# Reading an interface through its mutants: a three-helix binder on a Spo0E family protein

The target is an aspartyl-phosphate phosphatase Spo0E family protein from Paenibacillus.

Target sequence: MKAAEWREAHNRICEEIEELRSEMVTLGIKFGFLHPDVQLCSKRLDQLLLQYYALVSISQQELQTAAALESVY

Starting binder sequence: SREELREIYEELAEMAEDLPPELREEMERILAVIRERIEGPISPEVISKLIQFIKIAMVVVEEMMDNPEPMLRVLRSAKRRLEALQ

A model of the two together, with the target as the first chain:
């Protein structure tokens, strides 16, 4: 994955996470934390966080690999 | 297990006194559910629902409060203890 593609994916998922957190707060205050729509937002947020951590983990692996190859020279 | 749930209830109830009114009302609704369930069967479904409620509360506290960390500390502890009951 190219660095620019990684940054674009990272920015998109961070934006989506923040939008969902804001929506969850709005719905939670309006309808209550036990409301099905609030529960669905919470589950969707869990999925986004998994995607975010996977994306961050890939970048760390690629950086470590690149540094190792450069050190051979 | 029932004693651990009672301890979690008391910790959340103490925290709720310091919450903004909207959050306090929602916390008190859940505390009523916990109190009712302490006397009845404690099921994995109830525990899972409480864990999800705490996750929602953590997001709301973090977004709405100027200094959320004392509340987040209590909520994280409660979440870990509920997870241990599963």
């Amino acid at each position: 994955m190219k660095a620019a593609e990684w940054r674009e994916a990272h920015n998109r998922i961070c934006e989506e996470i923040e939008e969902l957190r804001s929506e969850m707060v709005t719905l939670g205050i309006k309808f209550g934390f036990l409301h099905p729509d609030v529960q669905l937002c919470s589950k969707r947020l869990d999925q986004l966080l998994l995607q975010y951590y996977a994306l961050v983990s890939i970048s760390q692996q690629e950086l470590q690999t690149a540094a190792a190859l450069e050190s051979v020279y | 297990s029932r004693e651990e749930l009672r301890e979690i209830y008391e910790e959340l109830a103490e925290m709720a006194e310091d919450l903004p009114p909207e959050l306090r009302e929602e916390m008190e609704r859940i505390l009523a559910v916990i109190r009712e369930r302490i006397e009845g069967p404690i099921s994995p479904e109830v525990i899972s629902k409480l864990i999800q409620f705490i996750k929602i509360a953590m997001v709301v506290v973090e977004e709405m409060m100027d200094n959320p960390e004392p509340m987040l500390r209590v909520l994280r502890s409660a979440k870990r203890r509920l997870e241990a009951l599963q």

The structures and the shifts in binding described here are computed by a model; none of them has been measured.

## The charged residues of helix 3

What happens when a lysine in the middle of the binder's helix 3 is cut back to alanine, in the change Lys55Ala? The mutant ranks lower than the parent sequence, which at this point is the starting design, and the parent stays as it is. In the parent, the binder's Lys55 forms a salt bridge with the target's Asp46. Alanine has no charge and almost no side chain, so it cannot replace that pairing. The likely cost is the lost attraction to Asp46, though the mutant's predicted pose is too uncertain for its contacts to be compared one by one.

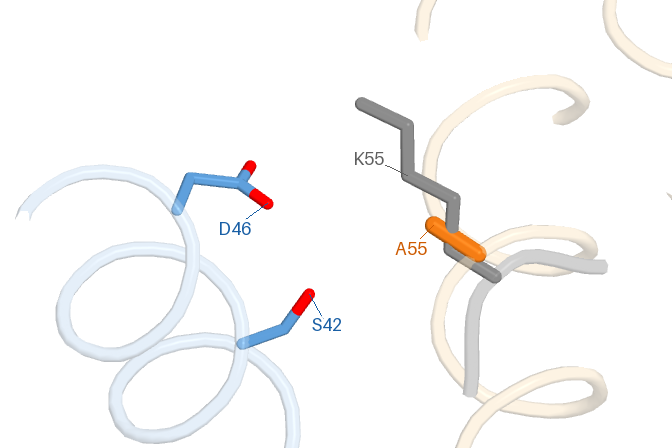
Close-up of the binder's Lys55Ala, with the old side chain in gray, the new one in orange and the target's Ser42 and Asp46 in blue. Here and below, any dashes link polar atoms that lie close in one sampled model; the description keeps to bonds found in a majority of the models.

Two turns further along the same helix sits Glu63. Could a large aromatic ring serve better there, as in Glu63Phe? This mutant also ranks lower, so the parent sequence is unchanged. The binder's Glu63 has mixed surroundings: it forms a salt bridge with the target's Arg21 and rests against Val25, but it also lies near Glu18, which carries the same negative charge. Phenylalanine would remove the repulsion and the attraction together. The result suggests that the attraction to Arg21 matters more, but again the model settles on no reliable pose that would show where the ring goes.

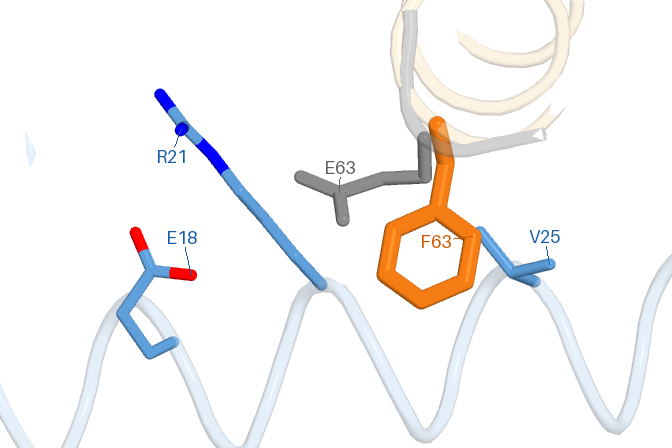
Close-up of the binder's Glu63Phe, with the target's Glu18, Arg21 and Val25.

## Position 81 on helix 4

Now move to helix 4, to a binder residue with no steady contact with the target. Does it matter if its positive charge is removed, as in Arg81Gln? It does: the mutant ranks higher, and it becomes the new parent sequence, so Gln81 is carried forward. The contacts do not explain why. Arg81 has no lasting partner on the target before the change, and Gln81 has none in this model after it. Glutamine is still polar but is shorter and uncharged, and that is as far as the evidence goes.

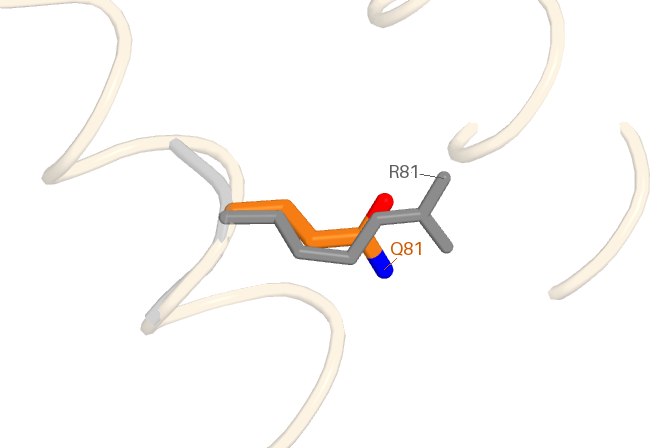
Close-up of the binder's Arg81Gln, with the old binder laid onto the new pose and no target residue close enough to be drawn.

## Positions 52 and 53 on helix 3

Return to helix 3, where the binder's Phe53 lies against the target's Phe33 and Leu34. Can a polar side chain of moderate size take its place, as in Phe53Gln? Here the mutant ranks far lower, and the parent sequence keeps its phenylalanine. Phe53 offers a greasy aromatic ring to two greasy target residues. Glutamine is a poor match for that surface, which probably accounts for much of the drop, although the mutant has no dependable pose to confirm it.

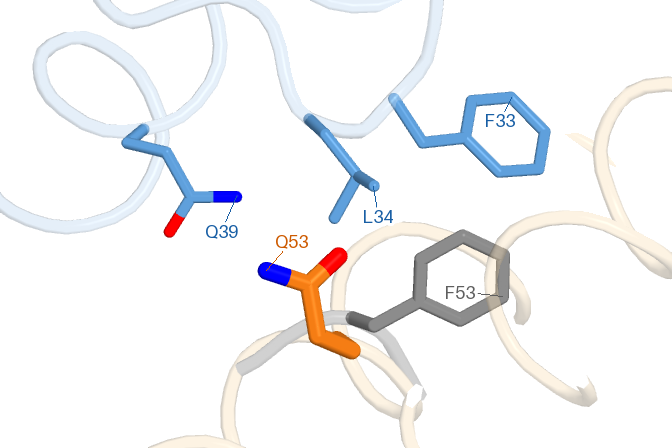
Close-up of the binder's Phe53Gln, with the target's Phe33, Leu34 and Gln39.

Next door, the binder's Gln52 forms a hydrogen bond with the target's Ser42. What if it becomes a longer, positively charged residue while a proline on helix 4 is replaced too, in the double mutant Gln52Arg/Pro70Glu? The pair ranks far higher, and both changes pass into the parent sequence. Arg52 keeps a hydrogen bond to the side chain of Ser42, adds one to that residue's backbone, reaches Gln39 and Lys43, and forms a salt bridge with Asp46. Position 70 touches nothing on the target before or after. Elsewhere, the binder's Val74 now meets Ile29 and Phe33, and Ala78 meets Phe33, while Glu26 lets go of Gly32 and Phe33. The new charge pairing with Asp46 is a plausible source of the gain, but the two changes arrive together, so neither can be given the credit alone.

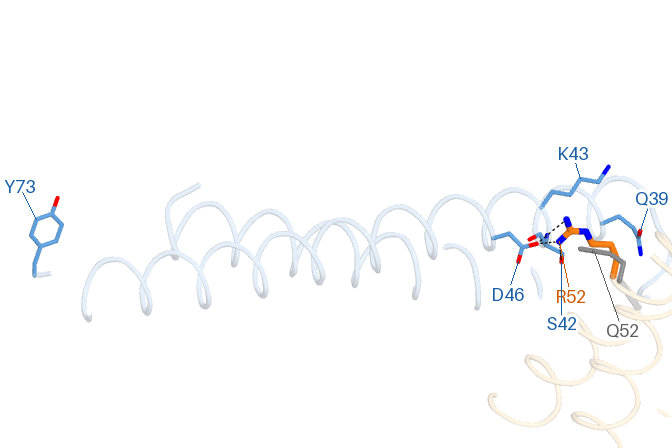
Close-up of the binder's Gln52Arg, with the target's Gln39, Ser42, Lys43, Asp46 and Tyr73.

With Arg52 in place, is position 53 still as demanding? Take the mutant Arg29Lys/Phe53Gln, which also swaps one positive residue for another on helix 2. This one ranks about level with the parent sequence, and neither change is kept. Position 29 has no steady target contact in either form. Gln53 still touches the target's Leu34 and forms a hydrogen bond to the backbone of Phe33, which may make up for the lost ring. The binder's Ala57 loses Phe33 and Arg52 loses Gln39, while Glu62 and Glu63 settle against Arg21 and Met64 against Val25.

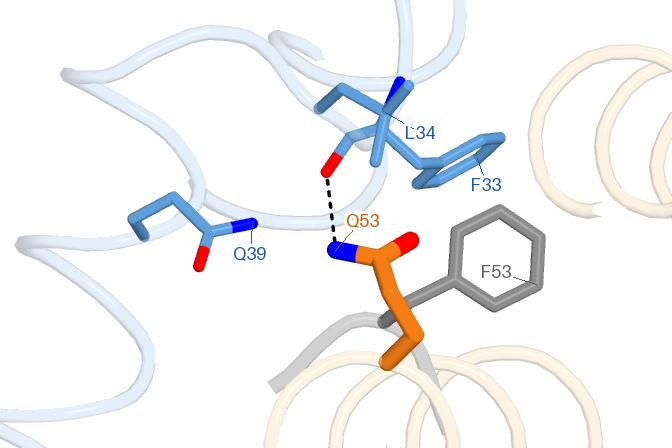
Close-up of the binder's Phe53Gln in the Arg29Lys/Phe53Gln mutant, with the target's Phe33, Leu34 and Gln39.

Does the same glutamine fare as well beside a different helix 2 change, in Arg37Gln/Phe53Gln? No, this mutant falls far below the parent sequence, which stands. Gln53 again touches Leu34, but now its hydrogen bond goes to the side chain of the target's Gln39 instead of the backbone of Phe33. Contact with Phe33 is also lost at the binder's Ala57 and Ala78. A weaker hold on Phe33 would fit the drop. Position 37 itself meets nothing on the target, and this mutant alone cannot show how much each change contributes.

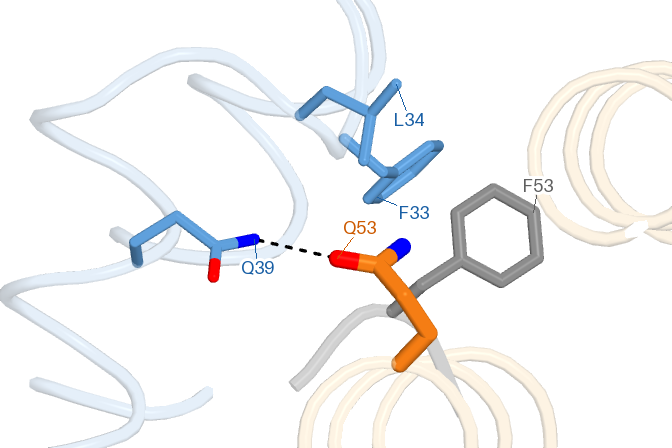
Close-up of the binder's Phe53Gln in the Arg37Gln/Phe53Gln mutant, with the target's Phe33, Leu34 and Gln39.

## The Arg21 side, the Leu34 end and helix 2

What if both ends of the contact area are trimmed at once, in Glu63Ser/Leu85Ala? The mutant ranks lower, and the parent sequence does not change. Ser63, on helix 3, still rests against the target's Val25 but has no charge to pair with Arg21. In the loop at the binder's far end, Leu85 lies on the target's Leu34, and Ala85 is left with only a faint touch. The binder's Gln81 picks up Leu34, including a hydrogen bond to its backbone, yet the mutant still loses ground. Lost charge at one site and lost greasy surface at the other both fit the result, and the pair does not separate them.

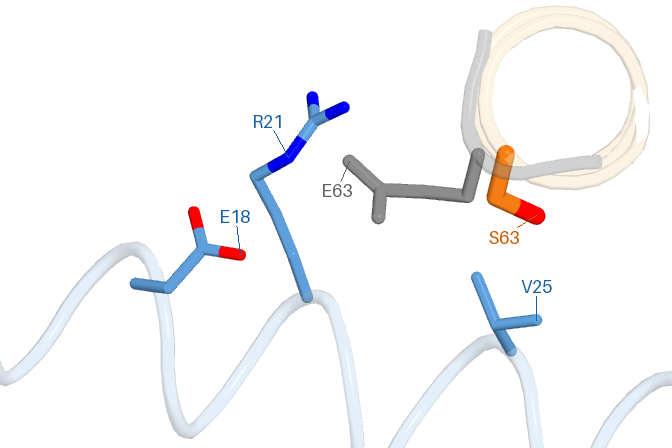
Close-up of the binder's Glu63Ser in the Glu63Ser/Leu85Ala mutant, with the target's Glu18, Arg21 and Val25.

Suppose instead that a lysine becomes greasy and a glutamate has its charge reversed, both on helix 3: Lys49Met/Glu62Arg. How does that compare? It ranks lower, and the parent sequence is retained. Lys49 makes only slight contact with the target's Leu34 and Gln39, whereas Met49 lies more firmly on Leu34. At position 62 a salt bridge with Arg21 gives way to two positive charges close together. That repulsion may outweigh the small gain at position 49, though the changes are not tested apart here.

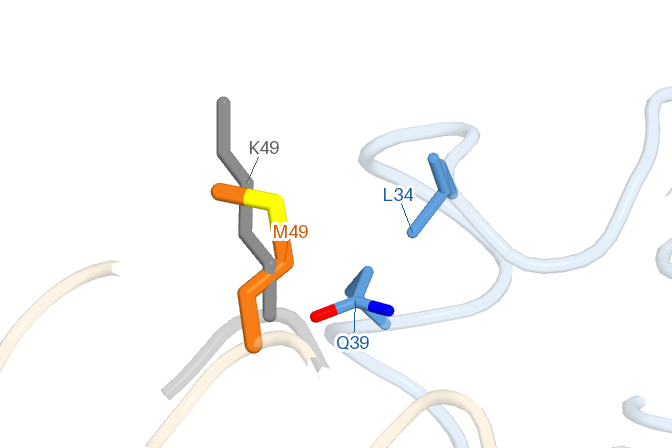
Close-up of the binder's Lys49Met in the Lys49Met/Glu62Arg mutant, with the target's Leu34 and Gln39.

What does Arg37Gln do by itself, on helix 2 and out of the target's reach? Almost nothing to the ranking: the mutant comes out about even with the parent sequence, and the arginine stays. The surrounding contacts do rearrange. The binder's Glu26 returns to Gly32 and Phe33, with a hydrogen bond to the backbone of Phe33, while Val74 and Ala78 on helix 4 let go of Ile29 and Phe33. The two sets of contacts may roughly offset each other. This also means that the steep fall of Arg37Gln/Phe53Gln is not explained by Arg37Gln alone.

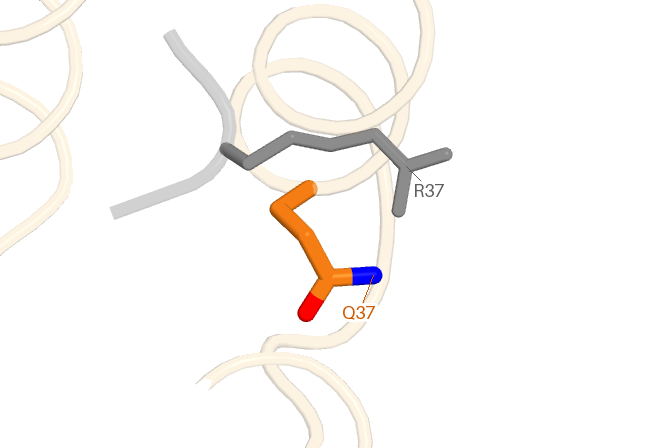
Close-up of the binder's Arg37Gln, with no target residue close enough to be drawn.

## Around Phe33, from helix 3 to helix 4

The binder's Ala57 sits against the target's Phe33. Is there room for a slightly larger side chain there if Glu62 also turns positive, as in Ala57Val/Glu62Arg? The answer is a lower ranking, with the parent sequence left in place. Val57 keeps its contact with Phe33, so that contact is not what fails. Arg62 finds no steady partner, and the binder's Glu63 loses its salt bridge with Arg21 as well. Losing both negative partners of Arg21 is a reasonable explanation, but the valine may also play a part.

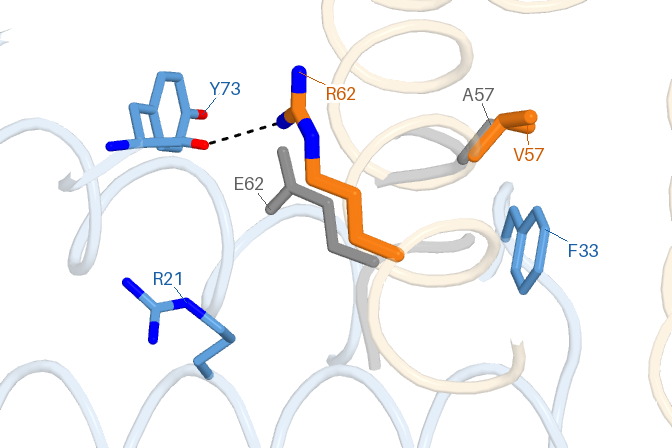
Close-up of the binder's Ala57Val and Glu62Arg, with the target's Arg21, Phe33 and Tyr73.

In the current parent model, the binder's Gln81 on helix 4 does reach the target, through a hydrogen bond to the backbone of Phe33. Would a broad aromatic side chain do more there, as in Gln81Trp? It ranks lower, so glutamine remains in the parent sequence. Trp81 lies against the target's Gly32 and no longer makes the hydrogen bond to Phe33. The likely reason is that greasy bulk does not repay the lost polar contact.

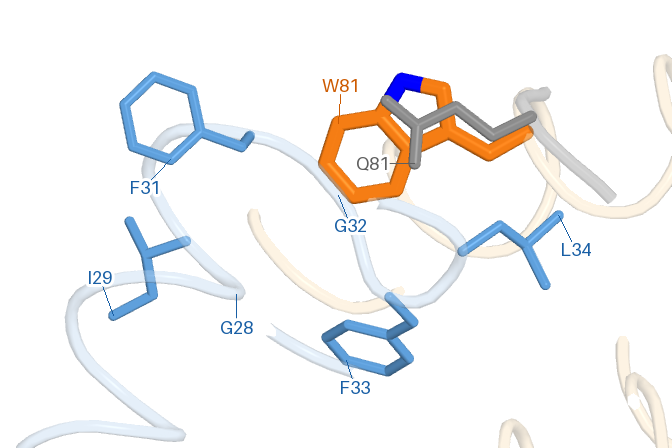
Close-up of the binder's Gln81Trp, with the target's Gly28, Ile29, Phe31, Gly32, Phe33 and Leu34.

At the center of helix 3, the binder's Ile56 touches the target's Met24, Phe33, Val38 and Ser42. Can tryptophan fill that place better, as in Ile56Trp? The larger residue ranks lower, and the parent sequence is kept. Trp56 holds on to Met24 and Phe33, adds Gly28 and forms a hydrogen bond to the backbone of Met24, but it gives up Val38 and Ser42. Around it, the binder's Ala57 and Val60 lose Phe33, and Phe53 loses Leu34. Tryptophan is probably too big to fit without disturbing its neighbors.

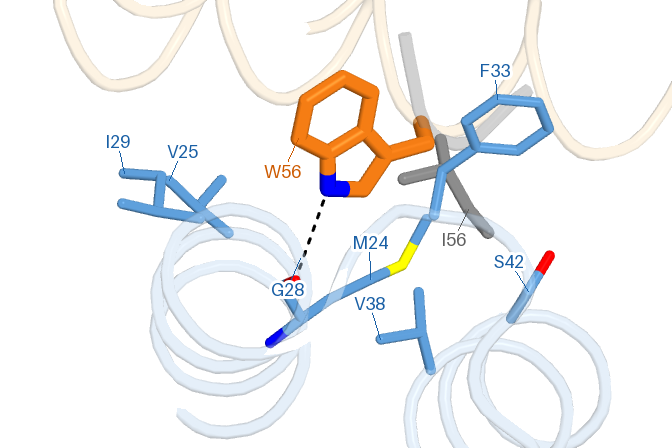
Close-up of the binder's Ile56Trp, with the target's Met24, Val25, Gly28, Ile29, Phe33, Val38 and Ser42.

What about a much smaller increase in size, on the helix 4 residue that faces Phe33: Ala78Val? Even this ranks lower, and Ala78 stays in the parent sequence. Val78 still touches the target's Phe33. The losses are on helix 3, where Arg52 leaves Gln39, Ile56 leaves Val38 and Ala57 leaves Phe33. The extra bulk may push the two helices into a slightly worse arrangement on the target.

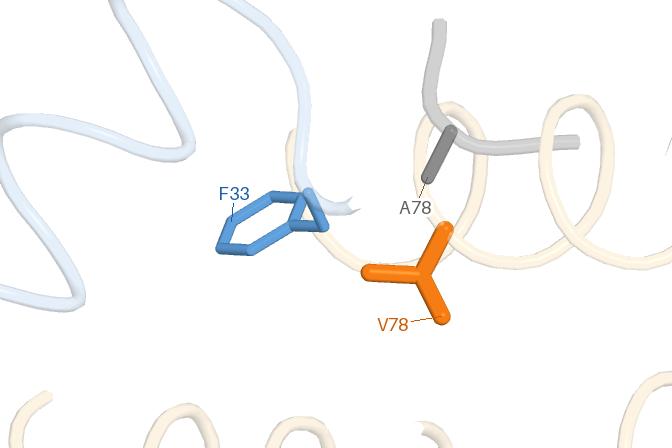
Close-up of the binder's Ala78Val, with the target's Phe33.

## Back along helix 3 and its loop

Reverse the charge at position 62 once more, this time alongside a swap of one greasy residue for another: how does Glu62Arg/Met64Leu fare? It ranks about the same as the parent sequence, which is not altered. Leu64 keeps Met64's contact with the target's Ile29, as its similar character would suggest. Arg62 has no steady partner, so the salt bridge from position 62 to Arg21 is gone, yet the ranking holds. The contacts do not say why the loss is tolerated here, and it is a caution against blaming Glu62Arg alone for the lower rankings of the other pairs that contain it.

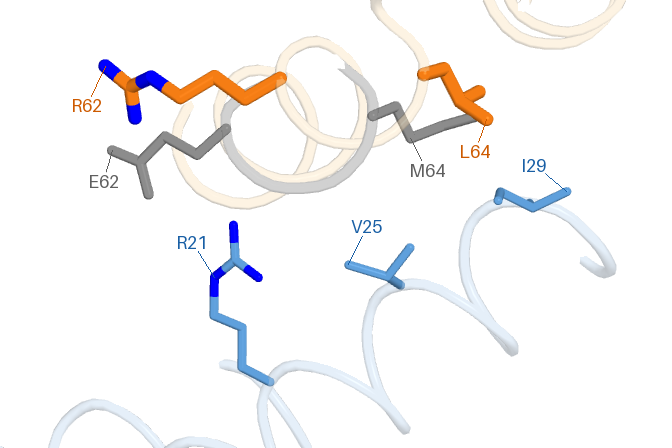
Close-up of the binder's Met64Leu and Glu62Arg, with the target's Arg21, Val25 and Ile29.

Now put a proline in the loop after helix 3 and a valine on helix 4, in Met65Pro/Ala78Val. Where does it land? Far below the parent sequence, which carries on unchanged. Met65 has no steady target contact, and neither does Pro65. Val78 now misses Phe33 altogether, and the binder's Phe53 and Ala57 lose it too, while Leu23 and Glu26 on helix 2 move onto it. Ala78Val alone costs less, so the deeper fall comes with the proline present. A rigid residue in a loop could plausibly shift the helices it joins, but the contacts do not prove it.

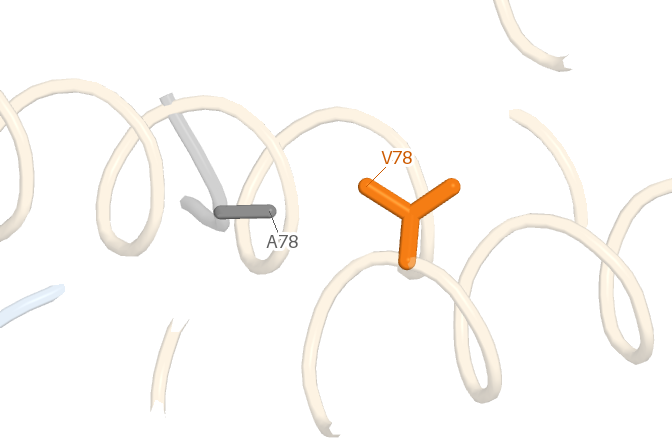
Close-up of the binder's Ala78Val in the Met65Pro/Ala78Val mutant, with the old binder laid onto the new pose and no target residue close enough to be drawn.

If Phe53 keeps its ring but gains a hydroxyl group, in Phe53Tyr, does the ranking move? Hardly: the mutant is about equal to the parent sequence, and phenylalanine is retained. Tyr53 touches the same two target residues, Phe33 and Leu34, and the binder's Gln81 gains contact with Leu34, including a hydrogen bond to its backbone. The shared aromatic ring is the simplest reason for the similar result.

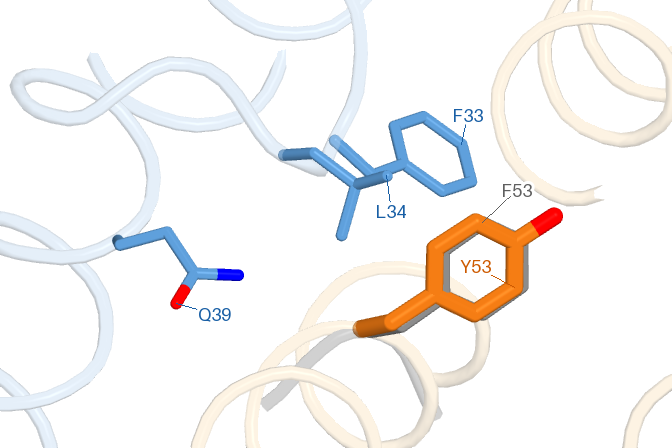
Close-up of the binder's Phe53Tyr, with the target's Phe33, Leu34 and Gln39.

And if Arg52 gives up its charge for an aromatic ring while Lys49 turns greasy, in Lys49Ile/Arg52Tyr? The pair ranks lower, and the parent sequence stands. Tyr52 still touches the target's Gln39 and Ser42 and forms a hydrogen bond to the backbone of Phe33, but the salt bridge with Asp46 and the hydrogen bonds to Ser42 are gone. Ile49 has no steady contact. The whole binder shifts, and Ile56 loses Met24 and Val38. Tyrosine cannot supply the positive charge that Asp46 attracts, which probably matters, though the change at position 49 may contribute.

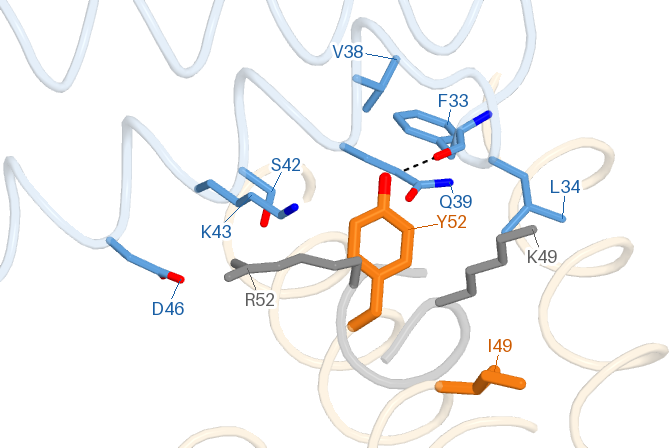
Close-up of the binder's Arg52Tyr and Lys49Ile, with the target's Phe33, Leu34, Val38, Gln39, Ser42, Lys43 and Asp46.

The best design overall is therefore the starting sequence with Arg81Gln, Gln52Arg and Pro70Glu, and it ranks far higher than the start.

Final binder sequence: SREELREIYEELAEMAEDLPPELREEMERILAVIRERIEGPISPEVISKLIRFIKIAMVVVEEMMDNPEEMLRVLRSAKRQLEALQ

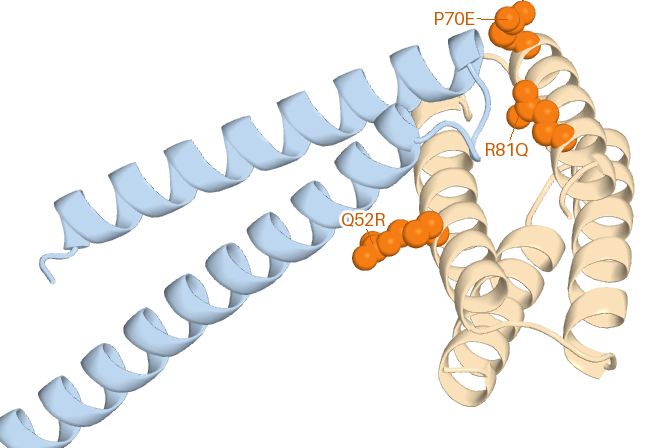
The whole final complex, with the target in pale blue, the binder in pale orange and the side chains that differ from the start shown as orange spheres.

## What this target wants from a binder

The predictions favor a helix that brings positive charge to the target's Asp46, negative charge to Arg21 and a greasy strip to the surface between them. On this binder, Lys55 and Arg52 serve Asp46. Removing the charge at 55 lowers the ranking, and the arginine at 52 arrives with a large gain, though never apart from Pro70Glu.

On the Arg21 side, Glu63 is the better supported acid, since both replacements rank lower, one of them in a pair. Glu62 is less certain: reversing its charge accompanies two lower rankings and one that is level.

In the middle, Phe33 and Leu34 favor an aromatic residue at position 53, where phenylalanine and tyrosine do equally well. Glutamine there is a gamble, with results from level to far lower depending on the rest of the sequence. Position 56 suits isoleucine better than tryptophan, and position 78 suits alanine better than valine. Position 81 favors glutamine over both arginine and tryptophan. Val59, Val60 and Val74 also line the predicted interface, but no change tests them.

What to avoid, then, is bulk where helices 3 and 4 close around Phe33, loss of charge opposite Asp46 or Arg21, and proline in the loop after helix 3, with the doubt that the proline is seen only in a pair.